A minibinder against a fungal MD-2-related lipid-recognition protein

The surface covered by this binder is a largely hydrophobic stretch of strands and short helices on an MD-2-related lipid-recognition domain-containing protein from leotiomyceta. The 63-residue binder lay across it mainly through its second helix. All structures and binding effects here are computed estimates that only experiments could confirm.

Target sequence: MEQIRFLAVNSLVWLAWFQSSSQRSTSTATSLSIPGFCPESRDTDLFQIEQLIVNPTPPLVEENLDIYIYGTFLSDISDHPVWNWYARENSTDNPGRSGTVPFCGIMETIEQPDVNREKECPPEKGFALISLHYYIPWFVGEGNFTVKFDAMTKEGERIYCLDGEFEMKYPEGKSV

Starting binder: MEDKLEQIMEALEELVEETEKDSELSFIEFLVYFAESAGIPFDEEALDYLKDFLKNNYGYEIN

Computed backbone of the complex, before any changes:
């Protein structure tokens, strides 16, 4: 139960929980497709996610997907962190799949403005913006999926863990 | 036919292990396994796309 790359989660629900529910409306109208945090405690996660932006929400097949994750690393991350994913399509009898890819691969860009460092990854302690810009090819298809994204150090310490359900669709009026 | 998808998946997995900081490779390997987990059949167009991706970007040939 290990690897799916990538849909970012922890959107406005997480933000609203930490923020007084602000004037800023949850403009995305909270897609049921956005996963949340795994049931585990978050106090010990090495990366404390503060905001997640997923554009579009829900993600669309044959479109670009842009994801921004704002948060704070509570410690330096050791070399070779991993991204464990799990997915299954909810309406089929197919068993779920899992796998592992490098965290430093799938987390495309990690900016840490307050840290003077030679390498972008692994990240060091401090605030970070993680940005992803990916194209979703047609063969991914539509469906409703259960996912889990469990990022960890090579030593098994959790960086973050996201899980939930989301819907993948083609854009309206683009079917051709 | 199904042998080709398995060969592609094995190639992606091998390349990902060798190339830690290749974002597109990590993403496509995840997407292929994600689509396979959904039971989505990979037709010849999808298989050709993936074979071309591997060949053109990494020099990896699938028969």
């Amino acid at each position: 139960m290990e690897q799916i790359r990538f849909l970012a989660v922890n959107s406005l629900v997480w933000l609203a929980w930490f923020q007084s529910s602000s004037q800023r409306s949850t403009s995305t109208a909270t897609s049921l497709s956005i996963p949340g945090f795994c049931p585990e405690s978050r106090d010990t996660d090495l990366f404390q996610i503060e905001q997640l932006i997923v554009n579009p929400t829900p993600p669309l097949v044959e479109e670009n997907l842009d994801i921004y994750i704002y948060g704070t690393f509570l410690s330096d991350i050791s070399d070779h962190p991993v991204w464990n994913w799990y997915a299954r399509e909810n309406s089929t009898d197919n068993p779920g799949r899992s796998g592992t890819v490098p965290f430093c691969g799938i987390m495309e860009t990690i900016e840490q403005p307050d840290v003077n460092r030679e390498k972008e990854c692994p990240p060091e302690k401090g605030f970070a913006l993680i940005s992803l810009h990916y194209y979703i090819p047609w063969f991914v298809g539509e469906g409703n999926f259960t996912v889990k994204f469990d990022a960890m150090t090579k030593e098994g310490e959790r960086i973050y863990c996201l899980d939930g359900e989301f819907e993948m669709k083609y854009p309206e009026g683009k079917s051709v | 036919m199904e042998d080709k998808l398995e060969q592609i998946m094995e190639a992606l997995e091998e390349l990902v292990e060798e190339t830690e900081k290749d974002s597109e490779l990590s993403f496509i390997e995840f997407l292929v396994y994600f689509a396979e987990s959904a039971g989505i059949p990979f037709d010849e167009e999808a298989l050709d796309y993936l074979k071309d991706f591997l060949k053109n970007n990494y020099g990896y040939e699938i028969n």

On that helix, the binder's F27 lay against target I106 and Y134, F30 against W83, W85 and F149, and F34 against A87, V140, F145 and F166. The third helix covered target W138 and F139. Each round mutated the current lead, initially this starting design, and was judged against it.

The first variant, F34I+G39S, was scored as detrimental to predicted binding. In the second helix, I34 still touched target A87 and F145 but no longer reached V140 or F166, while loop residue S39 found no lasting partner. The shorter, branched side chain probably underfilled the site.

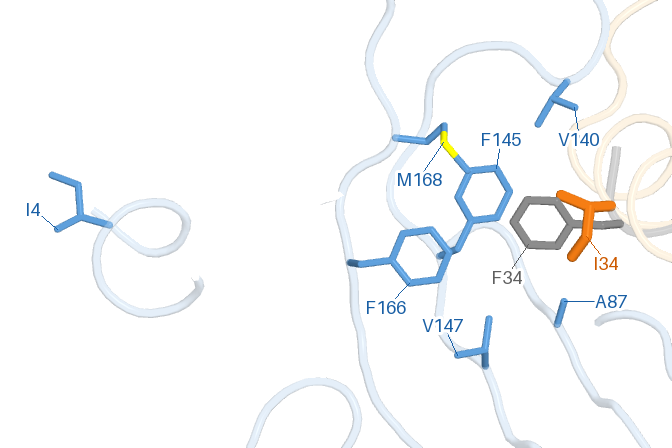
F34I among target A87, V140, F145 and F166, with the old side chain gray, the new one orange and target residues blue. These views use one predicted model apiece and draw its polar contacts as dashes; the description keeps to bonds found in a majority of the models.

With E20Q+L25M, predicted affinity worsened sharply, and the binder could not be placed reliably. E20, in the loop before the second helix, had hydrogen-bonded to target H80 and, backbone to backbone, to G105. L25 had made no regular contact. Without a dependable model, the cause stayed unclear.

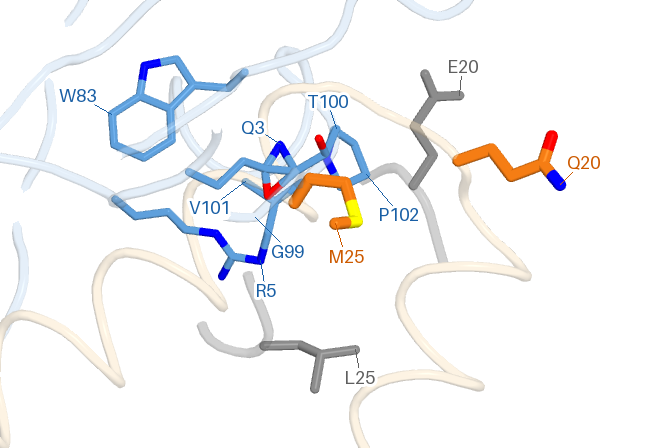
E20Q+L25M laid onto the earlier pose, near target W83, V101 and P102.

Following E20L+F30M, the complex was predicted to be far less stable, again with no trustworthy placement. Leucine could not keep the side-chain bond to target H80, and methionine removed the ring that had met target W83, W85 and F149. Either change could have contributed.

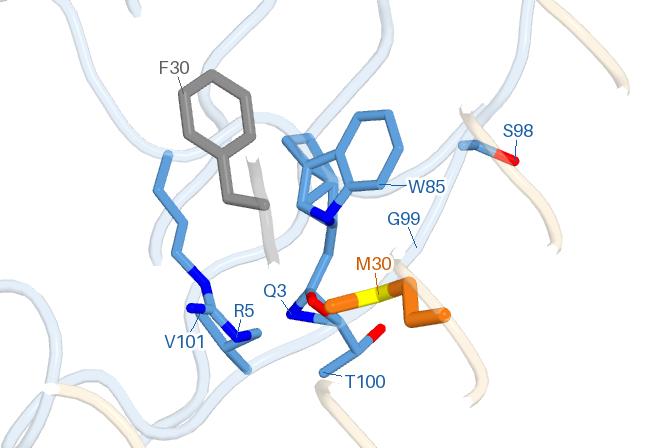
F30M laid onto the earlier pose, near target W85, T100 and V101.

I28R+S37Y was scored as strongly detrimental in the prediction and gave no convincing complex. I28 had only grazed target P137, and S37 had rested on target R97. A charge beside a nonpolar patch, or a bulky ring in place of serine, may have been hard to accommodate.

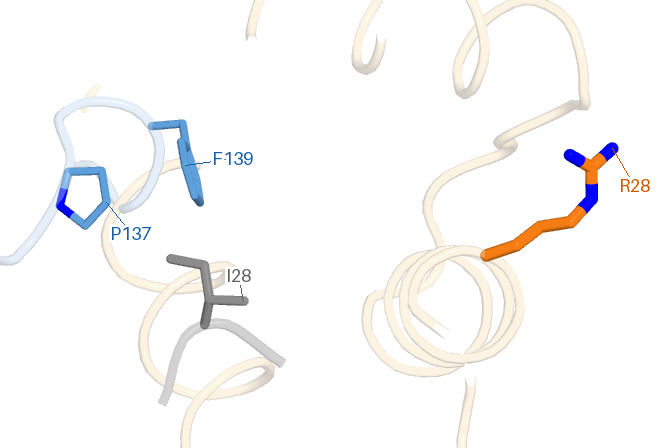
I28R laid onto the earlier pose, beside target P137 and F139.

For Y33Q+E36L, predicted affinity improved, and this became the current lead. Q33 kept the tyrosine's contact with target W85 and added a hydrogen bond to R97. One turn along the helix, L36 packed against R97 in place of the old salt bridge. The binder's E29 also reached target V101, and S37 reached A87. The arginine seemed well served by an amide for its charged tip and a nonpolar neighbor, although the mutations were not tested separately.

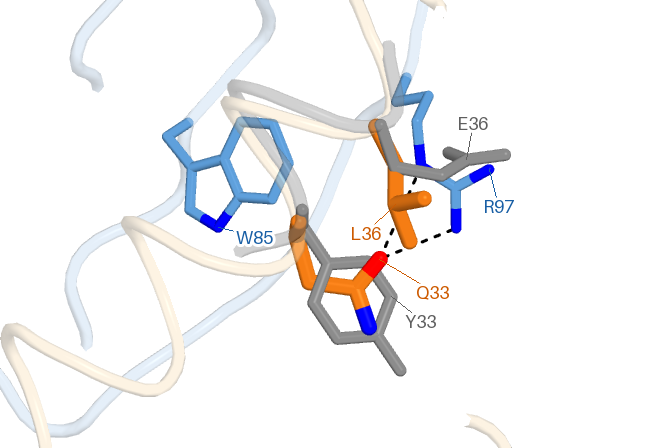
Y33Q+E36L with target W85 and R97.

After F27N+Y49R, the modelled complex was much less stable and its arrangement uncertain. F27 had covered target I106 and Y134, while Y49, in the third helix, had covered target P137, W138 and F139. Replacing both rings with polar groups probably cost hydrophobic packing in both places.

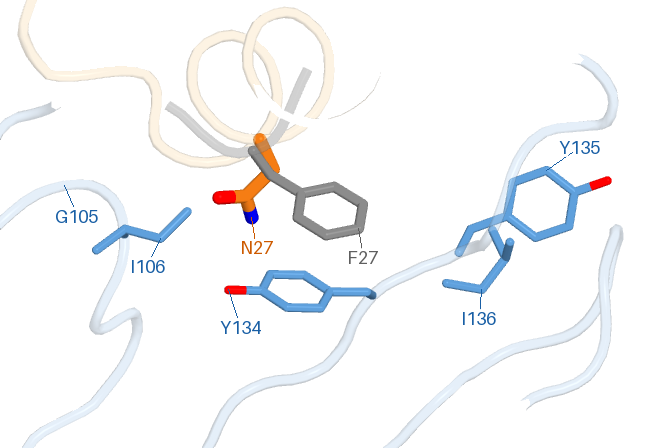
F27N near target I106, Y134 and Y135.

The L31Y+A46M variant was judged highly detrimental to predicted binding, with no reliable docking. L31 had sat against target P137 and V140, and the third helix's A46 against target F139. Both replacements were larger, so crowding was a plausible cause.

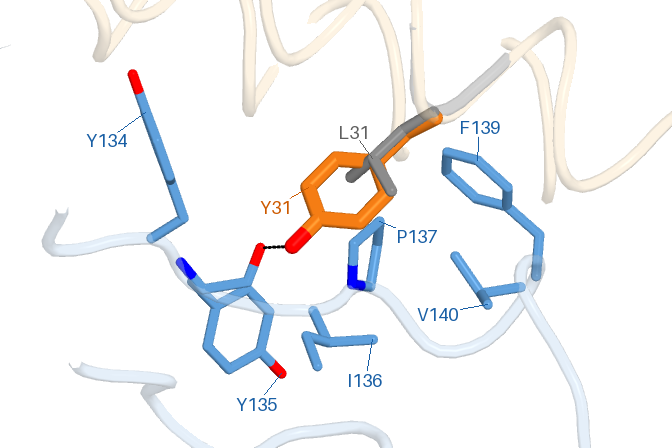
L31Y beside target P137, F139 and V140.

With A38G+I40A, computed affinity improved, giving a new current lead. At the end of the second helix, G38 only brushed target E89 and F145, where alanine had packed. In the following loop, A40 gave up isoleucine's contact with target G141 and lightly touched F139. These thinner contacts did not explain the gain, though smaller residues may have eased the turn.

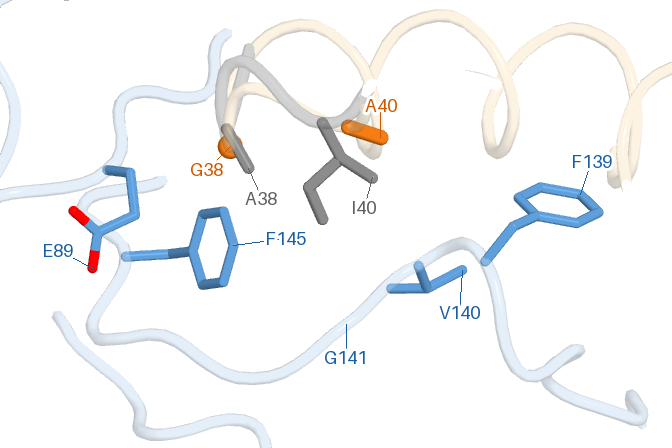
A38G+I40A near target E89, F139, G141 and F145.

Following F30Y+F42H, predicted stability of the complex fell steeply. Y30 kept the same target partners, W83, W85 and F149, but H42 lost the loop's phenylalanine contact with target F139, which the binder's P41 now touched. A hydroxyl in a hydrophobic site may have been costly, as may the lost ring packing.

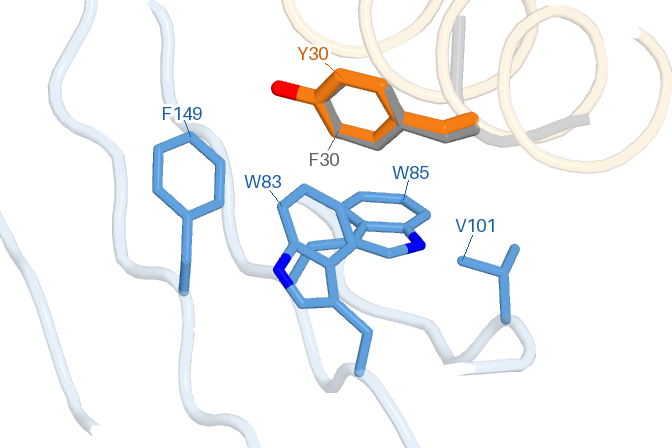
F30Y among target W83, W85, V101 and F149.

D22K+S26A was scored as very detrimental to expected binding. Loop residue D22 had skimmed target G105, whereas K22 had no consistent contact. Early in the second helix, A26 kept target G105 but lost serine's contacts with V101 and I106. New contacts from binder V32 and A46 to target F139 and W138, respectively, apparently did not compensate.

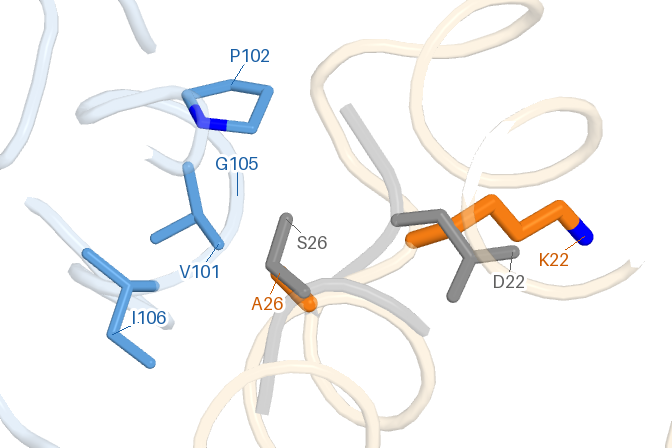
S26A+D22K near target V101, P102, G105 and I106.

For V16F+S37D, predicted affinity worsened greatly. In the first helix, F16 met target P102 just as valine had, while D37 kept R97 but lost A87. The binder's F34 gained contacts with target W85 and R97, but F30 lost target F149, S26 lost V101, and the backbone bond from E20 to G105 disappeared. This suggested that the binder had shifted in its seat.

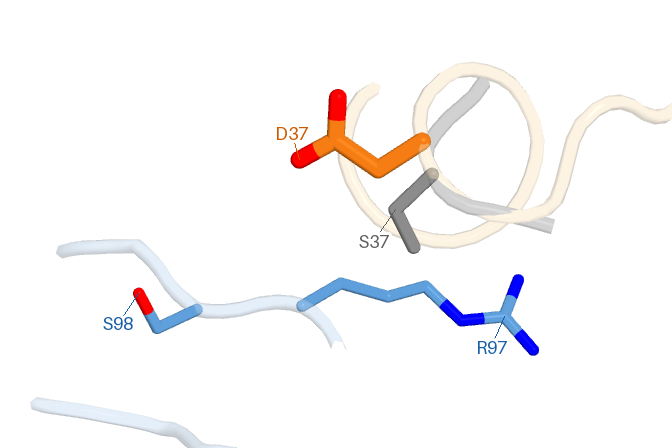
S37D with target R97 and S98, the old binder laid onto the new pose.

After Q33E+F34M, the complex was predicted to be less stable. E33 formed a salt bridge with target R97, but M34 lost target V140 and M168, which the phenylalanine touched in this lead. The hydrogen bond from binder S23 to target G105 also went. As with isoleucine, poorer filling at position 34 was a likely contributor.

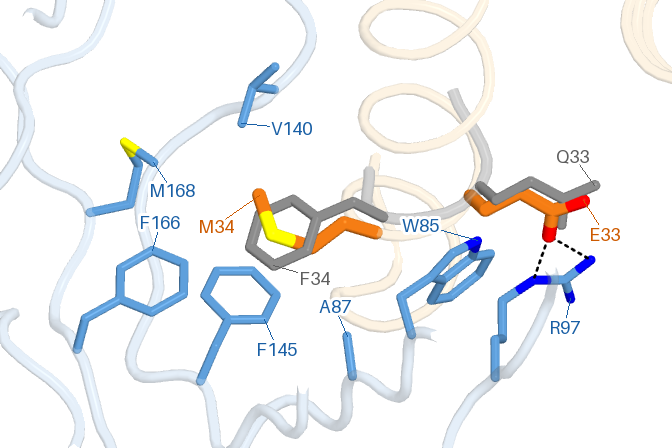
F34M+Q33E with target W85, R97, V140, F145 and M168.

K21D+E45N was scored as essentially inconsequential for predicted binding, so the current lead stayed. Loop residue K21 had packed on target C104 and C121, and the third helix's E45 on W138. D21 only grazed target C104 and G105, and N45 only grazed W138, suggesting that these edge contacts mattered little.

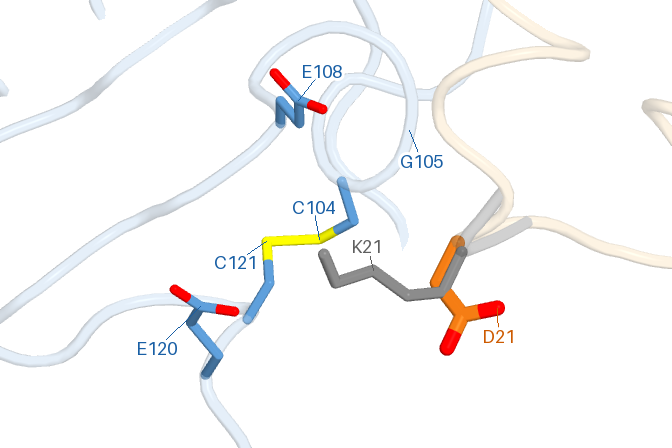
K21D near target C104, G105 and C121.

With E20P+S37A, predicted affinity improved, and the pair was carried forward. P20 lost target H80 and C104 but kept P102 and the backbone bond to G105. A37 touched target A87 and R97, as serine had. Proline may have braced the loop, which the glutamine and leucine tried earlier could not do, while alanine favors a helix and suits a nonpolar neighbor. Neither could be credited alone.

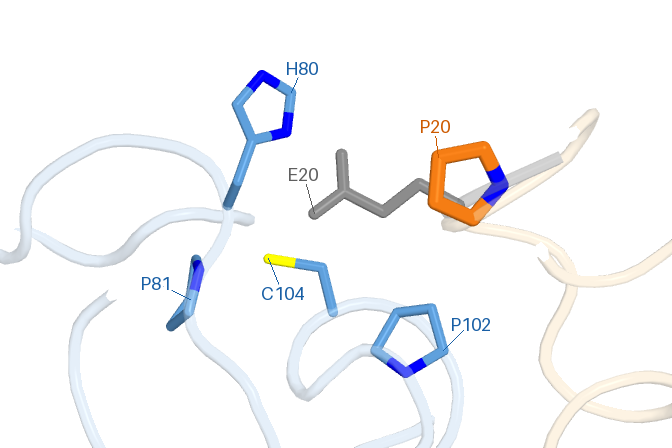
E20P beside target H80, P102 and C104.

Following F34Y+L36A, the modelled complex was far less stable. Y34 picked up target W85 and hydrogen-bonded to R97, but left V140 and F166. A36 no longer reached R97, and the binder's A35 and A37 lost target F139 and A87, respectively. The new polar bond seemed a poor trade for that packing.

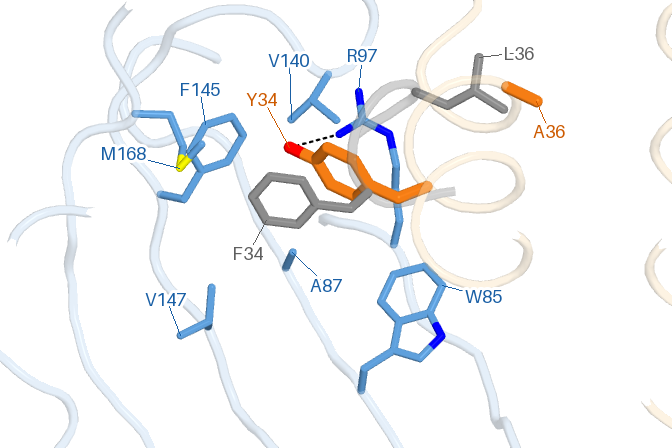
F34Y+L36A with target W85, A87, R97, V140 and F145.

F30L+F34Y was scored as severely detrimental to computed binding. L30 held target W83 and W85 but fell short of F149, and binder S23 lost its bond to target G105. This time Y34 retained the phenylalanine's partners. Both variants containing Y34 fared badly, hinting that its hydroxyl was unwelcome, but each carried another mutation.

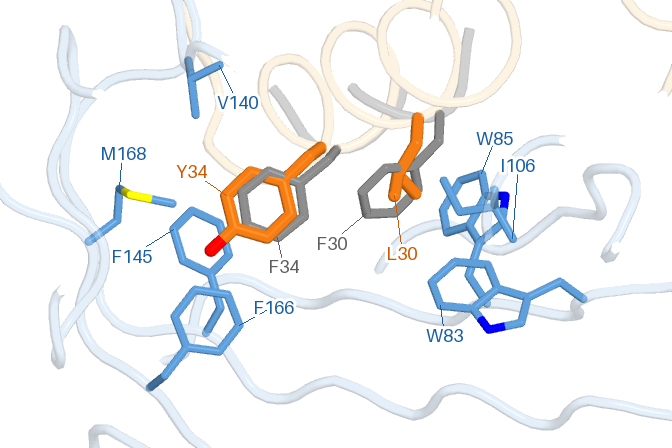
F34Y+F30L among target W83, W85, V140, F145 and F166.

For K21D+L31A, predicted affinity was roughly maintained, and the mutations were not kept. D21 lost the lysine's hydrogen bond to the backbone of target C121. A31 only brushed target F139 and V140, where leucine had packed on P137 and V140. Meanwhile, binder F27 gained target Y135 and I136, and V32 gained F139, perhaps making up the difference.

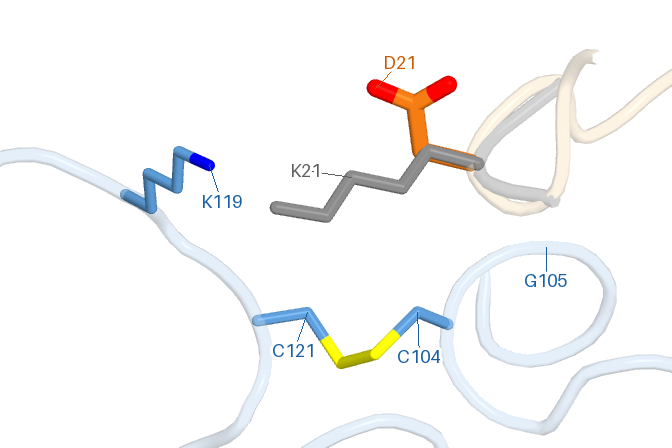
K21D near target C104, G105, K119 and C121.

The best design overall combined E20P+Y33Q+E36L+S37A+A38G+I40A. It was predicted to bind far better than the start, with a confidently modelled interface.

Final binder: MEDKLEQIMEALEELVEETPKDSELSFIEFLVQFALAGGAPFDEEALDYLKDFLKNNYGYEIN

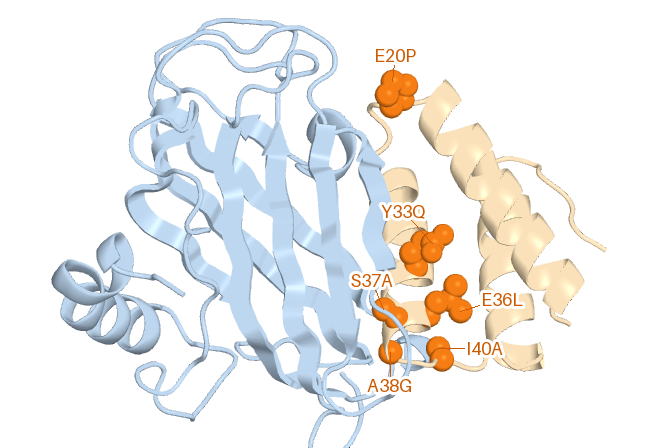
The final complex, with the target pale blue, the binder pale orange and side chains that differ from the start as orange spheres.

The predictions favor a binder that keeps phenylalanine at 30, against target W83, W85 and F149, and at 34, against target A87, V140, F145 and F166. They also favor aromatic residues at 27, over target I106 and Y134, and at 42 and 49, around target F139. Near target R97, the preferred set is glutamine at 33, leucine at 36 and alanine at 37, followed by small residues at 38 and 40. Near target G105, it is proline at 20 and serine at 23 and 26. Binder positions 21 and 45 appear tolerant, and 31 can apparently shrink. Since mutations came in pairs, the cautions are inferences: avoid aliphatic or hydroxyl-bearing replacements at 30 and 34, polar replacements for the other contacting rings, bulk or charge at 37, and enlarging 31 and 46 together.